Student: The target is a pyridoxamine 5'-phosphate oxidase N-terminal domain-containing protein from Candidatus Gottesmanbacteria.

Target sequence: MNTKNKNIIKDILQATPLLSMASITKDGKSWICTAFYAYDDKLKLYFLTPPTTQHSKNLEKNASVAISVFDTHQNPDDKKRGLQIFGACHKAAGNEIEKGLRIYGKRFVDFGKKILSPEDIEKSKMHSRFYVVVPQKIKIFDELVFGEEIWVTVVI

Starting minibinder sequence: SEDEETADDPELLPKLVAQVKRLAAALYEKFKKQAAETEDEDEREEAKNDMEYVNLLMQIFQGSLAQAKSVAEAIKAAKKMRSVLLRFQAD

The two are predicted to dock like this:
Amino acid sequence: MNTKNKNIIKDILQATPLLSMASITKDGKSWICTAFYAYDDKLKLYFLTPPTTQHSKNLEKNASVAISVFDTHQNPDDKKRGLQIFGACHKAAGNEIEKGLRIYGKRFVDFGKKILSPEDIEKSKMHSRFYVVVPQKIKIFDELVFGEEIWVTVVI
Amino acid sequence: SEDEETADDPELLPKLVAQVKRLAAALYEKFKKQAAETEDEDEREEAKNDMEYVNLLMQIFQGSLAQAKSVAEAIKAAKKMRSVLLRFQAD
């Protein structure tokens, strides 16, 4: 991936801290959820969700996901930007939990003040656990850079 | 050893605070060196983000000390932050 496209992706991720994630039910139907997320230097996305939710159960059977990240306060006449991210999502394990705590806690300071270690997660009454999205393909929509109604596709 | 640390030591809190500050300074300098030496832009950005996280941890630590209602509470906060920094160092 060229550095220019990676910087555009990071700018959009930094500006918009909510994602919408599509997952696949065991019956092959679509499902959707939303979450606050943080991202790392490899463009992996880290978010918190309870393992007991329907979308978490979907991921246990089929890790394939699609994600939209865009500013919902855009007007039709604005120069629009957004991402469609395709890849796989799994529950964080081992060092992924440590990485999630650091990048998520840095982005969302109220969380980062309270939850500093995996033990804090276990001692808290929170039901949410970290999940990691590993991107495989990203479609970039950035009208300031690419022009009106043009998508650029990046393979990871 | 951490097992030998007791609340009866009047110097325990100052010693723990000094340990936390030394660990944080060491981590900060490690990441600063990584950011300066790497030719990979992704690795440089990660190192800079890690430097920022060390700074955030120190802000959190100072807040915890300011809000502590007893020496015992402050000792607990310092031992906690020492543990967090040691895990980060091992990462």
């Amino acid at each position: 991936m060229n550095t220019k496209n990676k910087n555009i992706i990071k700018d959009i991720l930094q500006a918009t801290p909510l994602l919408s994630m599509a997952s696949i039910t065991k019956d092959g139907k679509s499902w959707i959820c939303t979450a606050f997320y943080a991202y790392d230097d490899k463009l992996k996305l880290y978010f918190l969700t309870p393992p007991t939710t329907q979308h978490s159960k979907n991921l246990e059977k089929n890790a394939s996901v699609a994600i939209s990240v865009f500013d919902t306060h855009q007007n039709p006449d604005d120069k629009k930007r957004g991402l469609q991210i395709f890849g796989a999502c799994h529950k964080a394990a081992g060092n992924e939990i440590e990485k999630g705590l650091r990048i998520y806690g840095k982005r969302f300071v109220d969380f980062g003040k309270k939850i500093l270690s995996p033990e804090d997660i276990e001692k808290s009454k929170m039901h949410s656990r970290f999940y990691v999205v590993v991107p495989q393909k990203i479609k970039i929509f950035d009208e300031l850079v690419f022009g009106e109604e043009i998508w650029v596709t990046v393979v990871i | 050893s951490e097992d030998e640390e007791t609340a009866d030591d009047p110097e325990l809190l100052p010693k723990l605070v000094a340990q936390v500050k030394r660990l944080a300074a060491a981590l900060y300098e490690k990441f600063k060196k990584q950011a300066a030496e790497t030719e990979d832009e992704d690795e440089r950005e990660e190192a800079k983000n890690d430097m920022e996280y060390v700074n955030l941890l120190m802000q959190i630590f100072q807040g915890s000390l300011a809000q502590a209602k007893s020496v015992a509470e402050a000792i607990k906060a310092a031992k906690k932050m020492r543990s967090v920094l040691l895990r980060f160092q091992a990462d």

All structures and outcomes here are a model's predictions, plausible but untested by experiment.

The first round puts alanine in place of the binder's Val84, leucine in place of Phe88 and serine in place of Asp91. What happens?

Tutor: In helix 3, Val84 rests against target Leu116 and Phe88 against target Arg102, which also pairs with the binder's terminal Asp91. The variant greatly underperforms the start in silico. No reliable pose emerges, and the three changes cannot be separated.

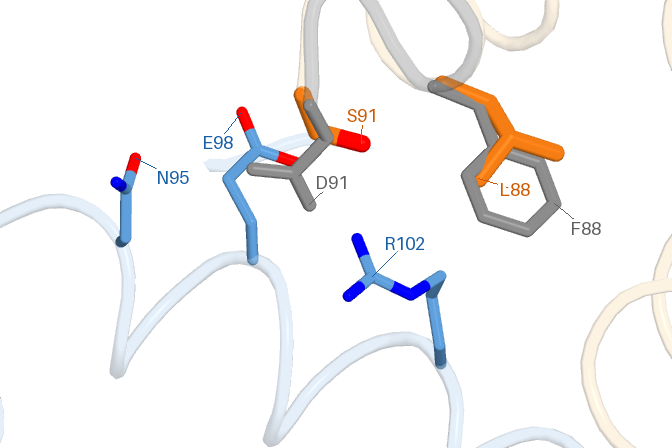
Serine in place of Asp91 and leucine in place of Phe88, old side chains gray and new orange, with target Asn95, Glu98 and Arg102 blue. Dashes in these pictures mark polar contacts in a single prediction; only those that persist from model to model count as bonds in the text.

Student: What about leucine in place of Phe88 alone, beside target Arg102?

Tutor: It too falls far below the start. Leucine hardly reaches the arginine, suggesting that a broad aromatic face matters there.

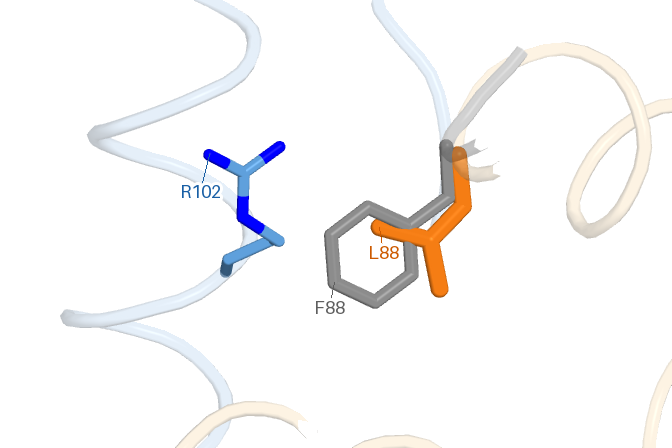
Leucine in place of Phe88, with target Arg102.

Student: And alanine in place of both Leu56 and Phe88, with glutamine in place of Arg87?

Tutor: Leu56, in helix 2, lies against target Lys106 and Val109. Arg87 forms salt bridges with target Glu98 and Glu119 and touches Pro118, while Phe88 covers target Arg102. This underperforms badly in silico, without a dependable pose, perhaps because packing and charge pairing go together.

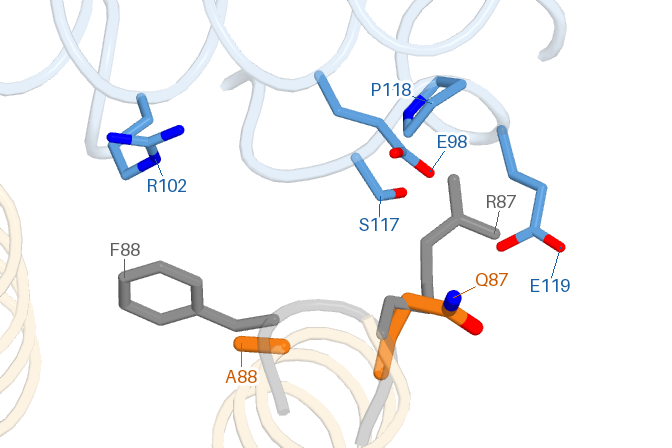
Glutamine in place of Arg87 and alanine in place of Phe88, with target Glu98, Arg102, Pro118 and Glu119.

Student: How does glutamate in place of Ile60 fare?

Tutor: Ile60, in helix 2, leans on target Lys113. The change brings a large computed setback and leaves the placement uncertain. Despite lysine's positive charge, this spot probably needs a nonpolar partner for its hydrocarbon stem.

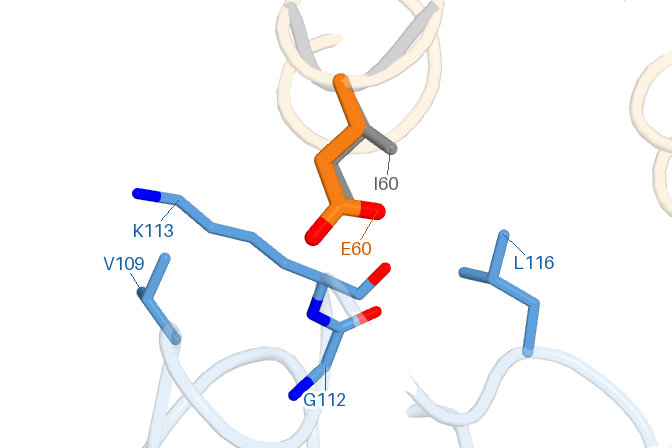
Glutamate in place of Ile60, overlaid on the earlier pose, with target Val109, Lys113 and Leu116.

Student: What of alanine in place of Lys80, isoleucine in place of Val84 and leucine in place of Phe88?

Tutor: Along helix 3, Lys80 pairs with target Asp120, Lys80 and Val84 touch target Leu116, and Phe88 meets target Arg102. In silico, the start far outperforms this variant, which has no trustworthy pose. Leucine at 88 could explain that by itself.

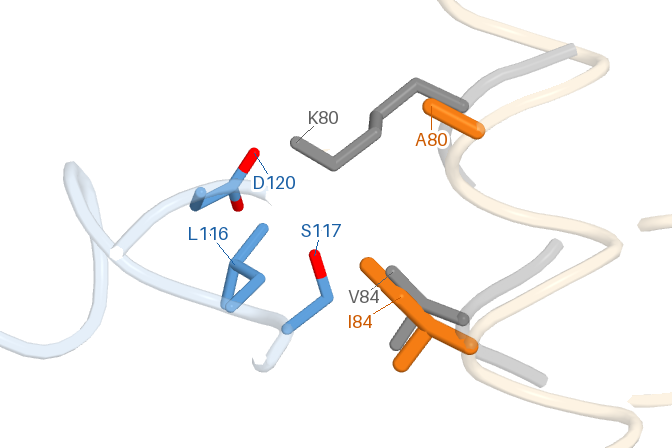
Alanine in place of Lys80 and isoleucine in place of Val84, with target Leu116, Ser117 and Asp120.

Student: And arginine in place of Ser64?

Tutor: Ser64, in helix 2, has no lasting target contact. The variant outperforms the start in silico and becomes the running best. Arg64 hydrogen-bonds to the backbone of target Lys113, apparently spanning a gap too wide for serine.

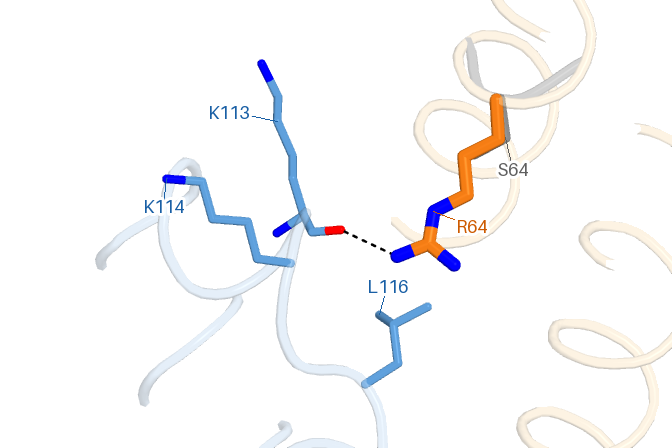
Arginine in place of Ser64, with target Lys113, Lys114 and Leu116.

Student: What follows from glycine in place of Ser1, leucine in place of Phe88 and serine in place of Asp91?

Tutor: Ser1 makes no consistent contact, while Phe88 and Asp91 engage target Arg102. This underperforms the running best in silico. Gly1 stays uninvolved, and Leu88 and Ser91 only graze the arginine, which likely explains the loss.

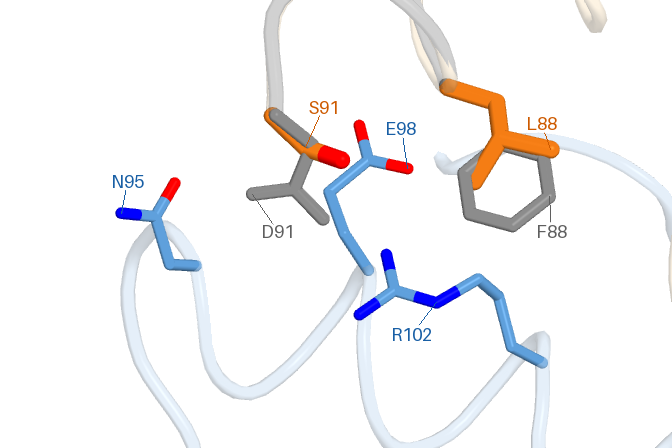
Serine in place of Asp91 and leucine in place of Phe88, with target Asn95, Glu98 and Arg102.

Student: How about glutamate in place of Asp42?

Tutor: Asp42, in helix 2, forms a salt bridge with target Lys6. The variant underperforms by a wide margin in silico. Glu42 keeps that bridge, so the contacts don't explain the drop.

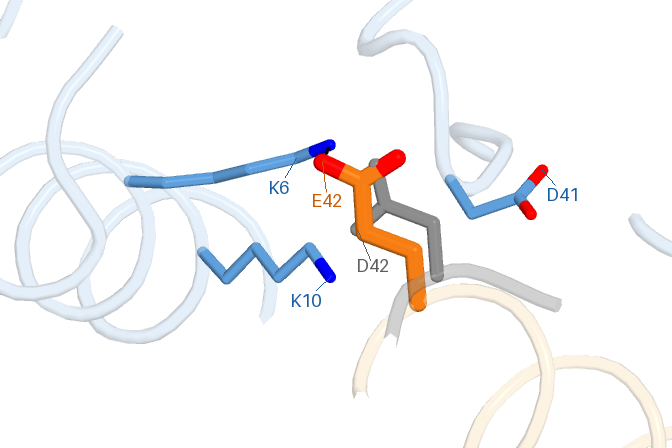
Glutamate in place of Asp42, with target Lys6, Lys10 and Asp41.

Student: And tryptophan in place of Tyr53?

Tutor: Tyr53, in helix 2, sits against target Arg102. The prediction falls far below the running best. Trp53 touches target Arg102, Gly105, Lys106 and Leu116, and binder Asp42 gains a bridge to target Lys10, but binder Leu56 loses target Lys106. The bulkier ring may disturb neighboring packing despite touching more.

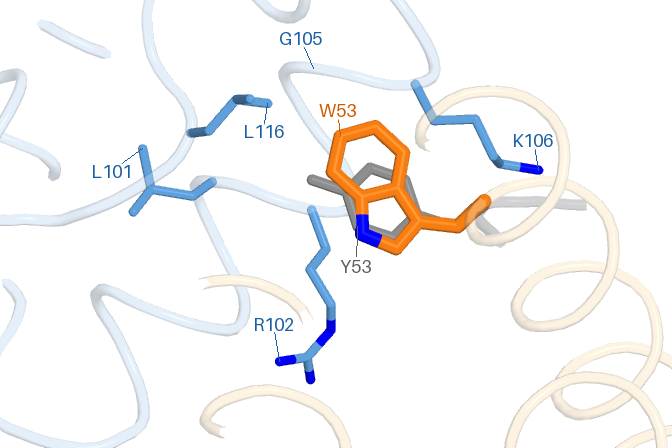
Tryptophan in place of Tyr53, with target Arg102, Gly105, Lys106 and Leu116.

Student: What does glutamate in place of Asp91 do?

Tutor: Asp91 pairs with target Arg102. The two designs are about level in silico, so aspartate stays. Glu91 keeps the bridge but approaches the negative target Glu98, which may offset any benefit.

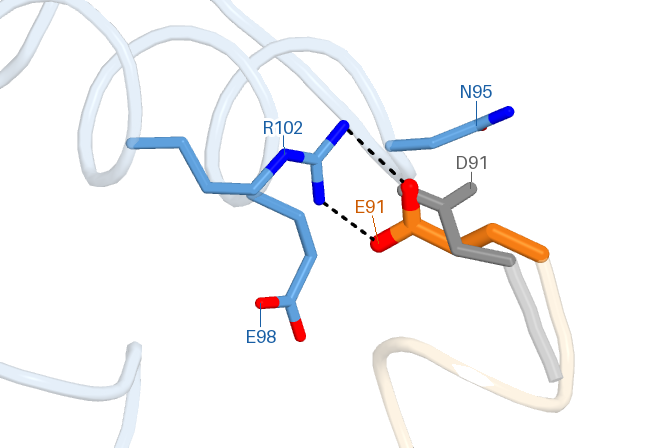
Glutamate in place of Asp91, with target Asn95, Glu98 and Arg102.

Student: And glutamine in place of both Glu45 and Asp91, with serine in place of Asn49?

Tutor: In helix 2, Glu45 brushes target Lys10 and Asn49 hydrogen-bonds to target Lys106. Asp91 has its bridge to target Arg102. This round outperforms the running best in silico, and all three changes carry forward.

Gln45 settles against target Asp41, Ser49 keeps the bond to target Lys106, and binder Glu46 trades packing on target Asp41 for a backbone hydrogen bond. Gln91 lies against target Glu98 and hydrogen-bonds to both it and Arg102. Neutral amides plausibly suit these mixed charges, though no single change can take the credit.

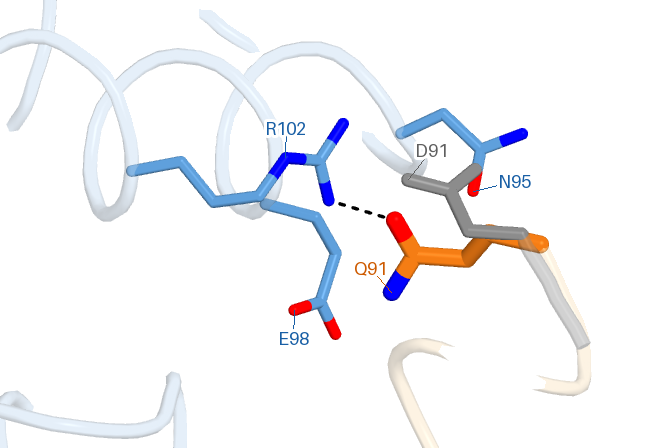
Glutamine in place of Asp91, with target Asn95, Glu98 and Arg102.

Student: What about leucine in place of Asp42, glutamate in place of Asp50 and serine in place of Tyr53?

Tutor: Along helix 2, Asp42 pairs with target Lys6, Asp50 skims target Arg102, and Tyr53 presses on that arginine. The combination severely underperforms in silico and finds no convincing pose. Losing the ring is one possible cause.

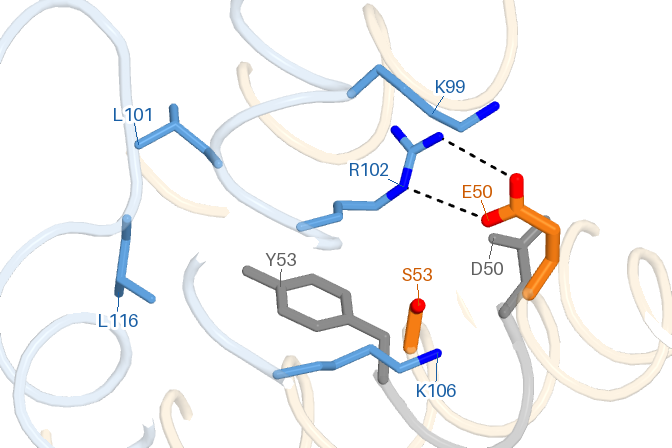
Serine in place of Tyr53 and glutamate in place of Asp50, with target Lys99, Arg102 and Lys106.

Student: And methionine in place of Phe88, the other ring on target Arg102?

Tutor: The running best outperforms it in silico. Like leucine, methionine scarcely contacts the arginine, so being hydrophobic seems insufficient without the flat ring.

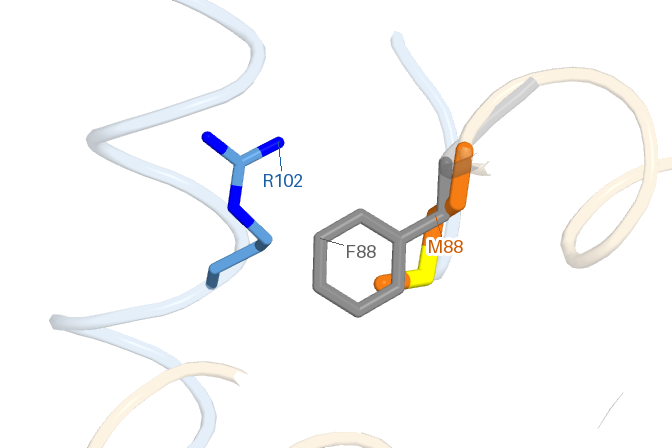
Methionine in place of Phe88, with target Arg102.

Student: How does isoleucine in place of Gln45 fare?

Tutor: Gln45 rests on target Asp41. Its replacement underperforms in silico. Ile45 makes only glancing contact with target Lys10 and Asp41. That aspartate loses its backbone hydrogen bond with binder Glu46 and lies near the like-charged binder Asp42. A branched, nonpolar side chain probably fits this polar patch poorly.

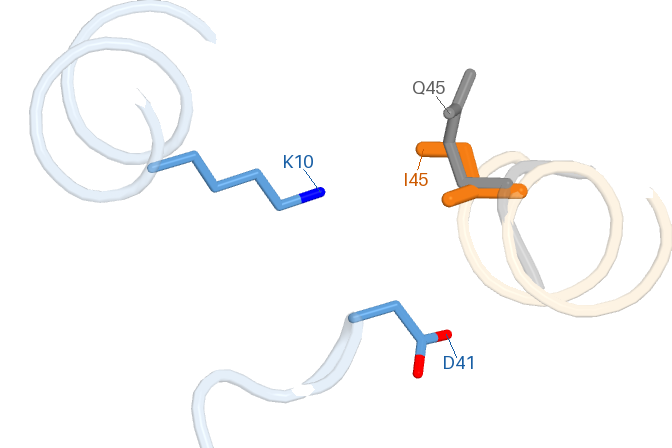
Isoleucine in place of Gln45, with target Lys10 and Asp41.

Student: What of asparagine in place of Thr6, isoleucine in place of Gln34 and serine in place of Asp42?

Tutor: Thr6, in a loop, and Gln34, in helix 1, lack stable target contacts, while Asp42 pairs with target Lys6. Outperforming in silico, this set becomes the running best. Asn6 and Ile34 remain uninvolved, and Ser42 hydrogen-bonds to target Asp41, although binder Glu46 loses its backbone bond there. Removing a negative charge near that aspartate may help, but this change isn't isolated.

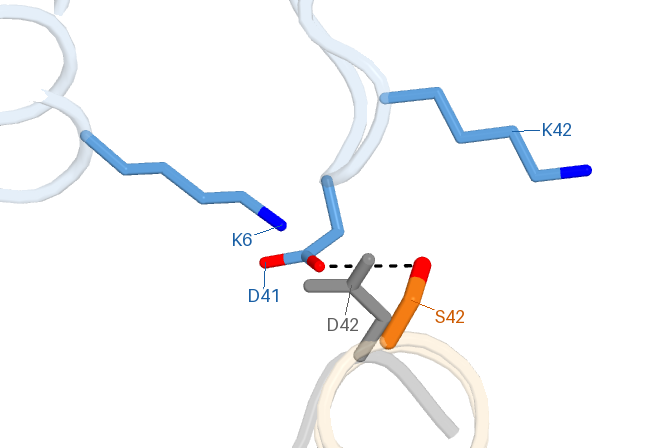
Serine in place of Asp42, with target Lys6, Asp41 and Lys42.

Student: And tyrosine in place of Leu56, threonine in place of Lys80 and glutamate in place of Phe88?

Tutor: Leu56 contacts target Lys106, Lys80 bonds with target Ser117 and Asp120, and Phe88 covers target Arg102. The variant underperforms heavily in silico. With no credible pose, the cause is uncertain, though losing the ring at 88 again probably contributes.

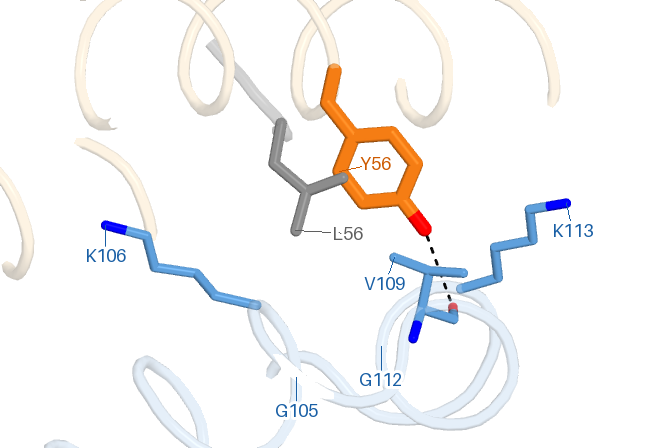
Tyrosine in place of Leu56, with target Lys106, Val109 and Lys113.

Student: Which design is best overall?

Tutor: The one carrying Asn6, Ile34, Ser42, Gln45, Ser49, Arg64 and Gln91. It far outperforms the start in silico, and its interface is confidently predicted.

Final sequence: SEDEENADDPELLPKLVAQVKRLAAALYEKFKKIAAETEDESERQEAKSDMEYVNLLMQIFQGRLAQAKSVAEAIKAAKKMRSVLLRFQAQ

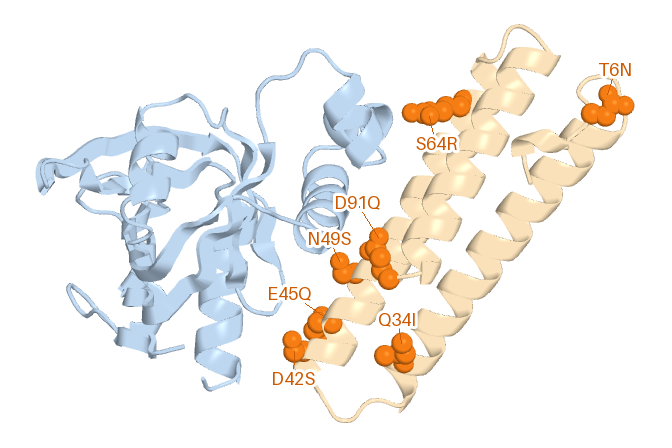
The final complex, target pale blue and binder pale orange, with side chains that differ from the start as orange spheres.

Student: So what does this target want from a binder?

Tutor: The predictions favor aromatic Tyr53 and Phe88 against target Arg102, with nonpolar Leu56, Ile60 and Val84 along target Lys106, Lys113 and Leu116. Complementary charges surround them: binder Glu46, Asp50 and Glu52 meet target Lys99, Arg102 and Lys106, while binder Lys80 and Arg87 meet target Asp120 and Glu98.

They also favor a long hydrogen-bond donor at binder position 64 and, on the evidence of grouped changes, neutral polar side chains at 42, 45, 49 and 91. They argue against giving up the ring at 88, enlarging it to tryptophan at 53, or putting glutamate at 42 or 60 or isoleucine at 45.